The target is a DUF3558 domain-containing protein from Nocardia.

Target sequence: MTRRSKSWTVGILALGAVLVAGGCGPSKDEPGKTSDPSTAQTSLSPEVPAGFDPCKDIPQAVLDSEKLRQKITDDSNASGGIKWRGCLWVQPDGYAGSIRTTNITVDMVRDKKFADTREFTINGRRAISTRQSDDHAESECTLDVEMQGGSLEFGLTNPASNKMTGHLDTCDLARSLAEKVVPSIPATA

Starting binder sequence: MTAEEIISRIKAEYKEPIEEGRISEENLNKLLEFYRSSGLPPSSDVIVLRLKFRIEQQRKWDELR

Backbone model:
């Protein structure tokens, strides 16, 4: 009995007519070398989030309820492709606040470990507030709300000398404003 | 301090960021014109602090050092 069949005489007929160069298996470099997932999670999006323009898409009733006036463009960049795009408003006798889209994510803000970091949820989105100023931390608050590819950032300045809002905490003001604005962000943004 | 003295100091602080292309000179000039000509009395502290914070924030996000 006996028939252990393993036969094969595998010719090596493979003639390498295929000098596929490269055969390394890793994906080659292409534009958009999107690379692999593990590094893509740390990659900065090349643009700020789309689908909500804080200069145009905030309902006027929200701006009126916060007495925000005098809209002025407030764009800036940092190195490494970081961008902010949006507008600044001023509340007479009160705070000044910018509302901008940025390609900075909530995770990036958390990893910076700024003073007074607090994390929470607004309208189903992750949110984080921080005090990023060294000299004026009590007057400044930055609050970032998650969007696809970055965040919507609320930057408020509220010194205690303001007659209308100076008795209020600047991060409480930022959160109150964000709770009014964030519902206007489309679910896909 | 007069409005023009405040404006002059802010422009000096913004010189390098503008030359590096990180902040638009046009946007700065609009904010300063709002400060100079607004009928609303935004405290100079609010506008000045906001403008100083913007430079500070940019630096904290420049790599990083």
């Amino acid at each position: 009995m006996t028939r252990r069949s393993k036969s094969w005489t595998v010719g090596i007929l493979a003639l390498g007519a295929v000098l596929v160069a490269g055969g390394c298996g890793p994906s080659k470099d292409e534009p958009g070398k999107t690379s692999d997932p593990s590094t893509a999670q740390t990659s900065l999006s090349p643009e700020v989030p789309a689908g909500f323009d804080p200069c145009k898409d905030i309902p006027q009733a929200v701006l009126d309820s916060e007495k925000l006036r005098q809209k002025i463009t407030d764009d800036s960049n940092a190195s490494g492709g970081i961008k902010w795009r949006g507008c600044l408003w001023v509340q007479p006798d009160g705070y000044a606040g910018s509302i901008r889209t940025t390609n900075i994510t909530v995770d990036m803000v958390r990893d910076k470990k700024f003073a007074d970091t607090r994390e929470f949820t607004i309208n189903g989105r992750r949110a984080i507030s921080t005090r990023q100023s060294d000299d004026h931390a009590e007057s400044e608050c930055t609050l970032d709300v998650e969007m696809q590819g970055g965040s919507l950032e609320f930057g408020l300045t509220n010194p205690a000398s303001n007659k209308m809002t100076g008795h209020l905490d600047t991060c409480d003001l930022a959160r109150s404003l964000a709770e009014k604005v964030v519902p206007s962000i489309p679910a896909t943004a | 301090m007069t409005a023009e003295e405040i404006i002059s100091r802010i422009k000096a602080e913004y010189k390098e960021p503008i030359e590096e292309g990180r902040i638009s000179e046009e946007n700065l000039n609009k904010l300063l014109e709002f400060y100079r000509s607004s009928g609303l009395p935004p405290s100079s502290d609010v506008i000045v602090l906001r403008l100083k914070f913007r430079i500070e924030q940019q630096r904290k996000w420049d790599e990083l050092r």

All structures and binding effects described here are computed predictions, not measurements.

## Mutant 1: D62M

Predicted binding strength for D62M seems lower than for the reference, the best design so far, which here is the starting binder. D62, in the binder's C-terminal loop, hydrogen-bonds to both the backbone and side chain of target S79. Methionine only grazes target A78 and S79, so losing those polar bonds probably explains the drop. D62 stays.

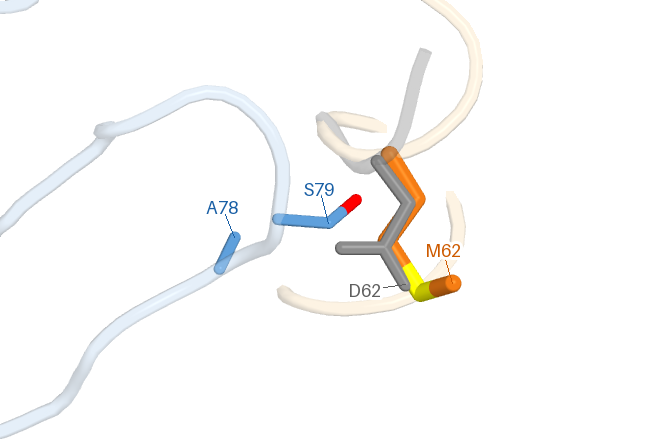
D62M beside target A78 and S79, with the old side chain gray, the new one orange and target residues blue. In every panel, a dashed line is a polar contact in that particular model; the text goes by what most predictions agree on, which may be fewer bonds.

## Mutant 2: L40E

All told, the L40E mutant is predicted to bind about as well as the reference. Loop residue L40 rests against target P92. Glutamate keeps that contact and adds a salt bridge to target R69, but elsewhere binder R50 loses its bridge to target E140. The gains and losses may cancel, and the edit is not kept.

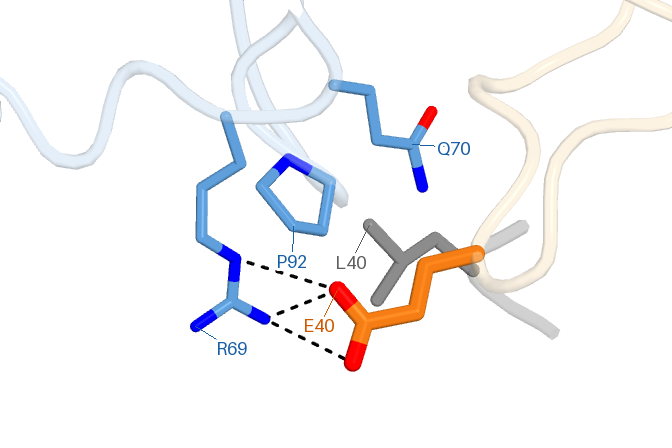
L40E with target R69, Q70 and P92.

## Mutant 3: K60L

The K60L mutant's modelled engagement with the target fades. K60, in helix 3, lies against target F114 and Q132 and forms a salt bridge with D134. Leucine preserves the packing and a backbone hydrogen bond to target K112 but cannot pair with the aspartate, which suggests that the charge matters. K60 is retained.

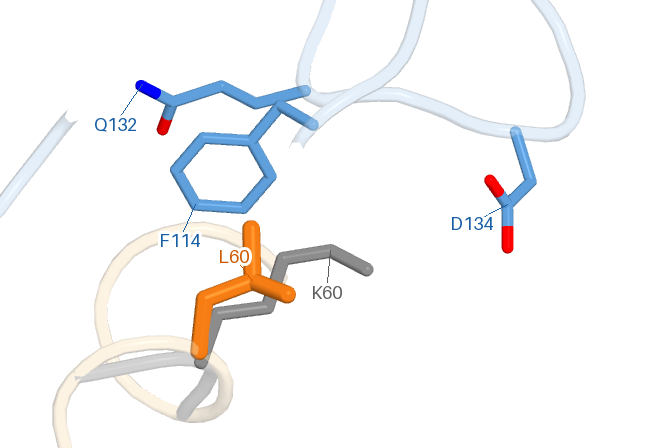
K60L with target F114, Q132 and D134.

## Mutant 4: Q58K

With Q58K, computed binding comes out weaker than for the reference. Q58, in helix 3, sits against target A78, whereas lysine only brushes N77 and A78. The new charge finds no partner, and the looser fit may account for the loss. The edit is dropped.

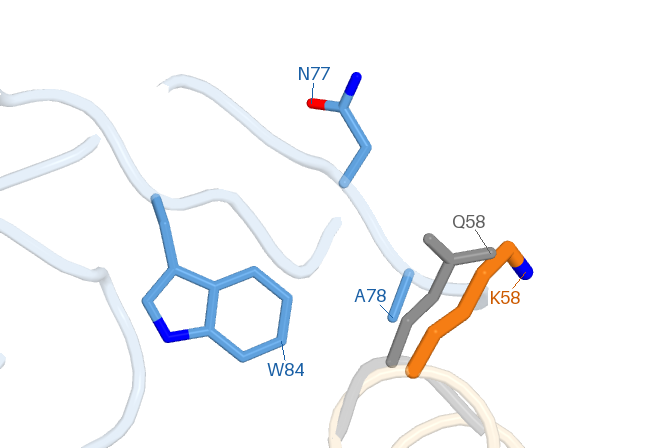
Q58K with target N77, A78 and W84.

## Mutant 5: R54N

Taken on its own, R54N is predicted to disfavor binding. R54 reaches from helix 3 to form a salt bridge with target D74. The shorter, neutral asparagine makes a hydrogen bond instead, and the binder shifts on the target. Arginine's reach and charge plausibly help to seat the helix, and it stays.

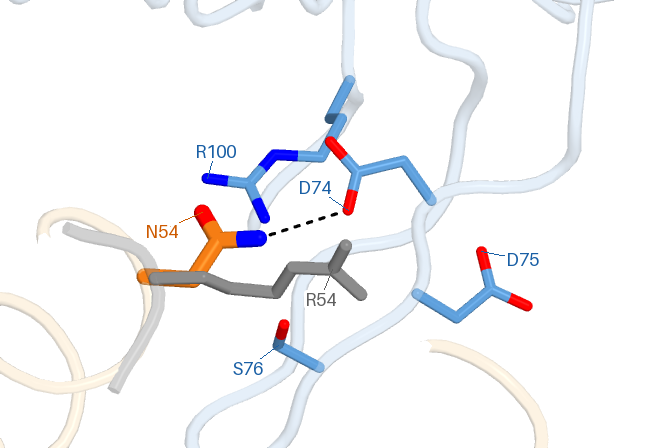
R54N with target D74, D75, S76 and R100.

## Mutant 6: E56K

Predicted binding strength for E56K is far lower than for the reference. E56, in helix 3, touches target S133 and hydrogen-bonds to it and to the backbone of D134, despite lying near that aspartate's negative charge. Lysine exchanges all of this for a salt bridge with target D135. In this design the bridge apparently cannot make up for the lost bonds, and the reference is unchanged.

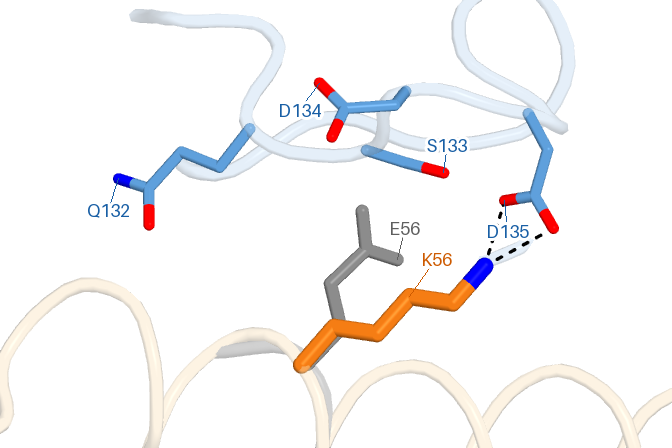
E56K with target Q132, S133, D134 and D135.

## Mutant 7: D62F

Overall, the D62F mutant is expected to bind much more weakly than the reference. Phenylalanine's ring cannot reproduce aspartate's hydrogen bonds to target S79. The mutant cannot be placed reliably on the target, so its contacts are unknown, but the result agrees with D62M in suggesting a need for a polar group here. D62 again stays.

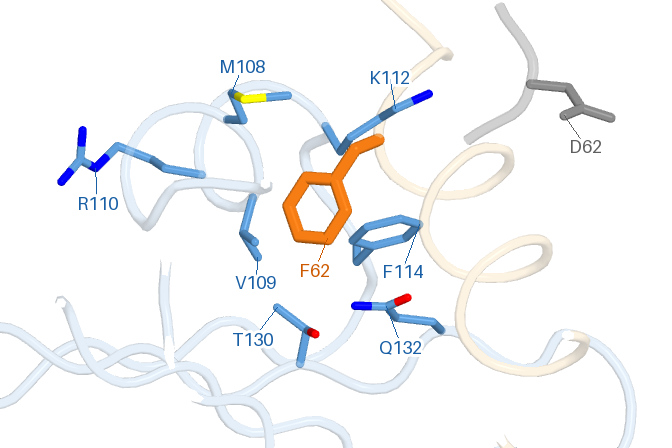
D62F laid onto the earlier design's pose, with target residues including M108, V109, K112 and F114.

## Mutant 8: L31R

The L31R mutant's hold on the target is predicted to weaken. L31, in helix 2, makes a hydrophobic contact with target I72. Arginine gives that up for a salt bridge with target D74, which already pairs with binder R54 in the reference. Covering the isoleucine seems worth more than offering the aspartate another partner, and L31 is kept.

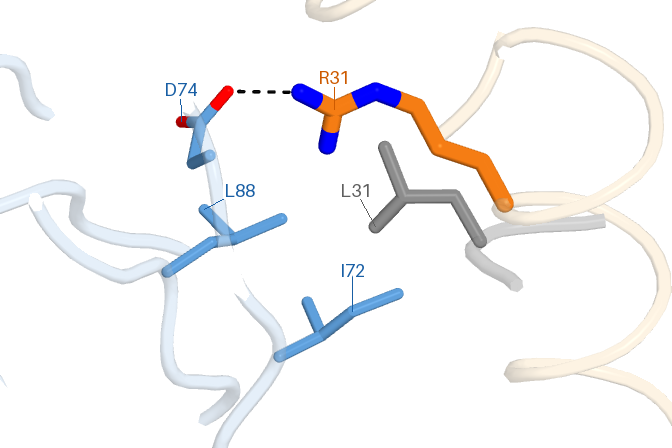
L31R with target I72, D74 and L88.

## Mutant 9: R50Q

With R50Q, modelled binding comes out weaker than for the reference. R50, in helix 3, packs against target L88 and G155, forms a salt bridge with E140, and hydrogen-bonds to T157 and the G155 backbone. Glutamine holds on to only the L88 and T157 contacts, probably because it lacks the length and charge for the rest. The edit is discarded.

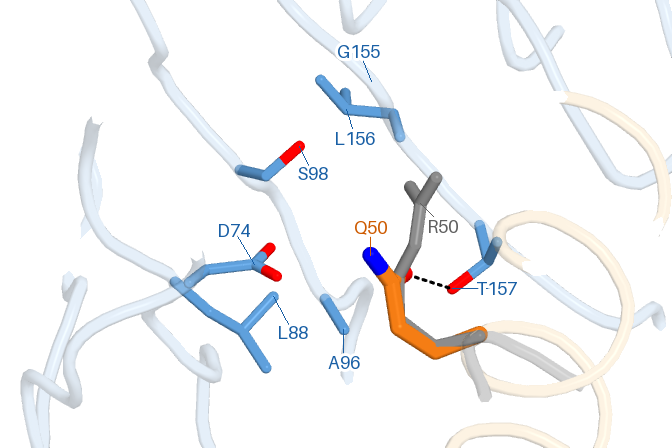
R50Q with target residues including L88, G155 and T157.

## Mutant 10: I23N

By itself, I23N appears to disfavor predicted binding. Neither side chain makes a lasting target contact from this loop position, so direct contacts do not explain the result. Binder L31 and F34 lose their packing against target I72 and Q70, respectively, which hints that isoleucine helps to position helix 2. I23 remains.

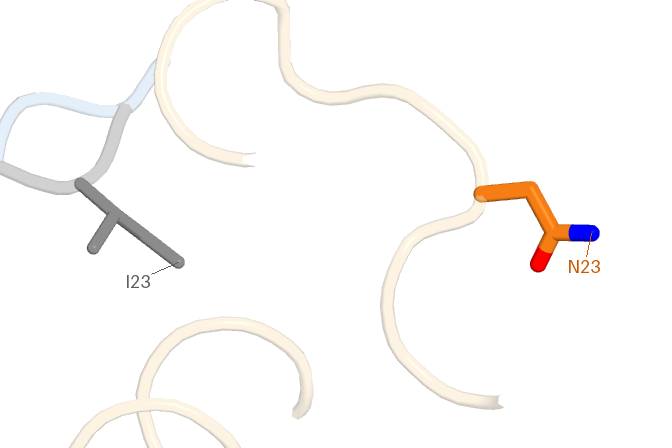
I23N with the old binder laid onto the new pose and no target residue near enough to draw.

## Mutant 11: Q57M

Computed binding strength for Q57M seems higher than for the reference. Q57, in helix 3, touches target W84 and hydrogen-bonds to R100 and E153. Methionine instead settles against target Q132 and S133, while binder R50 switches its salt bridge from target E140 to D74. A flexible nonpolar chain can pack against the carbon atoms of polar residues, and that fit, or the accompanying rearrangement, may outweigh the lost hydrogen bonds. Q57M is carried forward as the new reference.

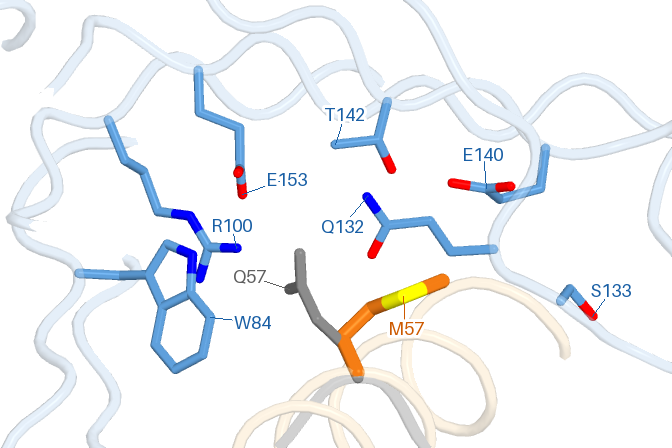
Q57M with target residues including W84, R100, Q132, S133 and E153.

## Mutant 12: R50Q on the Q57M reference

All told, adding R50Q gives a mutant predicted to bind far more weakly. In this reference, R50 lies against target L88 and pairs with D74, although it is also near the positive R100. Glutamine keeps the L88 contact and both touches and hydrogen-bonds to target T157, but forms no salt bridge. Both tests of R50Q remove a charge pair, which suggests that arginine is useful with either acidic partner. R50 stays.

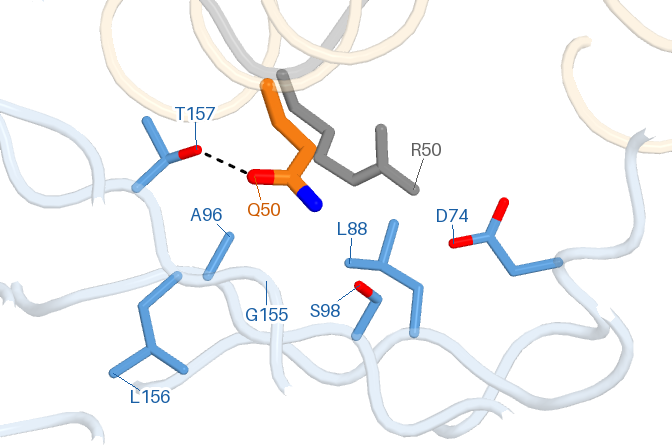
R50Q with target residues including D74, L88 and T157.

## Mutant 13: E56K on the Q57M reference

With E56K added, modelled engagement with the target intensifies. As before, lysine gives up glutamate's hydrogen bonds to target S133 and D134, removes the like-charge pairing with D134, and forms a salt bridge with D135.

These local changes match those of mutant 6, so they cannot alone explain the opposite outcome. One possibility is that binder M57 now holds target S133, making glutamate's contacts dispensable. Binder G21, R22 and N27 also gain hydrogen bonds, the first two to target N77 and the last to T73. An edit's value can thus depend on its neighbors. The reference now carries Q57M and E56K.

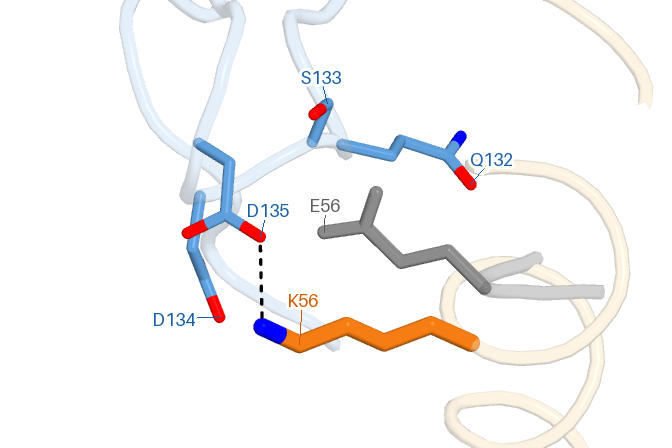
E56K beside target Q132, S133, D134 and D135.

## Mutant 14: Q58I

With Q58I, predicted binding comes out far weaker than for the reference. Q58 now lies against target N77, A78 and W84 and hydrogen-bonds to the N77 backbone. Isoleucine packs against target S76, A78 and W84 but cannot make that bond. Together with Q58K, this suggests that glutamine's shape and amide suit the edge of this target strand. Q58 is retained.

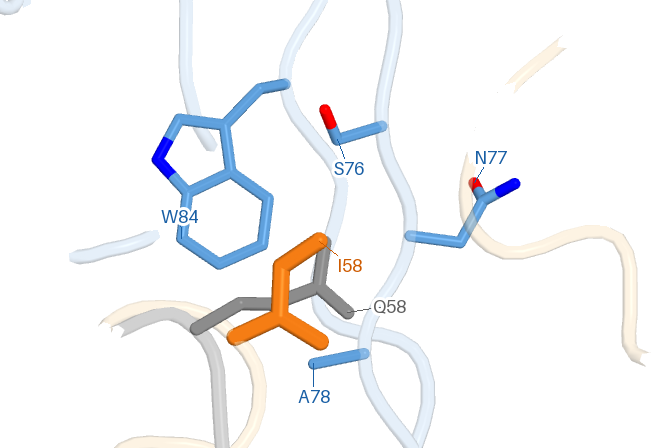
Q58I with target S76, N77, A78 and W84.

## Mutant 15: K52F

As a single edit to the reference, K52F is predicted to disfavor binding strongly. K52, in helix 3, has no persistent target contact in this design, and the mutant's position on the target is too uncertain to interpret. Contacts therefore offer no explanation, and the edit is dropped.

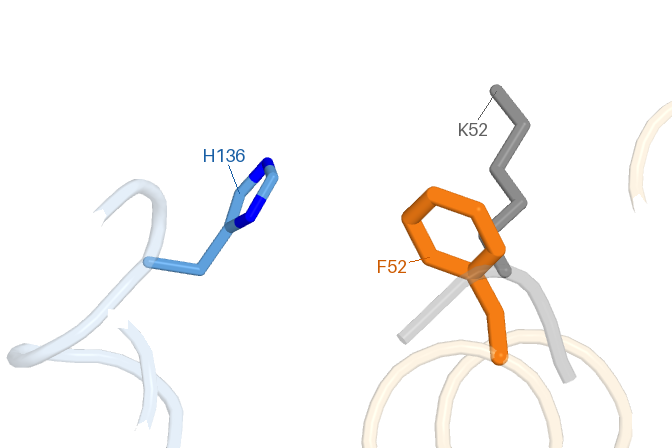
K52F with target H136.

## What the predictions favor

The best design overall is mutant 13, which combines E56K and Q57M. It is predicted to bind far better than the starting binder, and its interface is modelled with confidence.

Final binder sequence: MTAEEIISRIKAEYKEPIEEGRISEENLNKLLEFYRSSGLPPSSDVIVLRLKFRIKMQRKWDELR

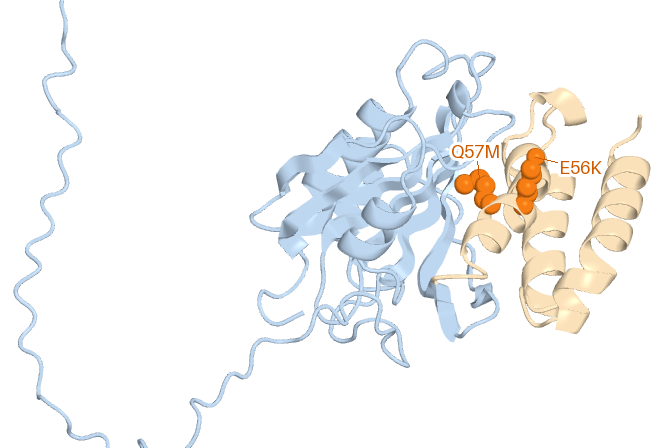
The whole final complex, with the target pale blue, the binder pale orange and the side chains changed by E56K and Q57M as orange spheres.

Helix 3 carries most of the interface. The predictions favor long, positive side chains at binder positions 50, 54 and 60. In the final design, R50 hydrogen-bonds to target S98, G155 and T157, R54 pairs with target D74, and K60 pairs with target D134. They also favor methionine at 57, against target Q132 and S133, and lysine at 56, facing target D135, though the lysine helps only in the design that contains M57.

Polar groups are favored at binder Q58 and D62, which bond to target N77 and S79, and leucine is favored at 31, against target I72. Binder W61 fills a largely hydrophobic patch that includes target I82, W84, M108 and F114, while binder F34, V46, L49 and F53 add packing, although no mutant tests these five positions.

The predictions argue against replacing the binder's R50, R54 or K60 with shorter neutral residues, placing hydrophobic side chains at 58 or 62, and introducing positive charge at 31 or 58. They also counsel care at I23 and K52, where edits lower predicted binding even though the original residues make no steady contact with the target.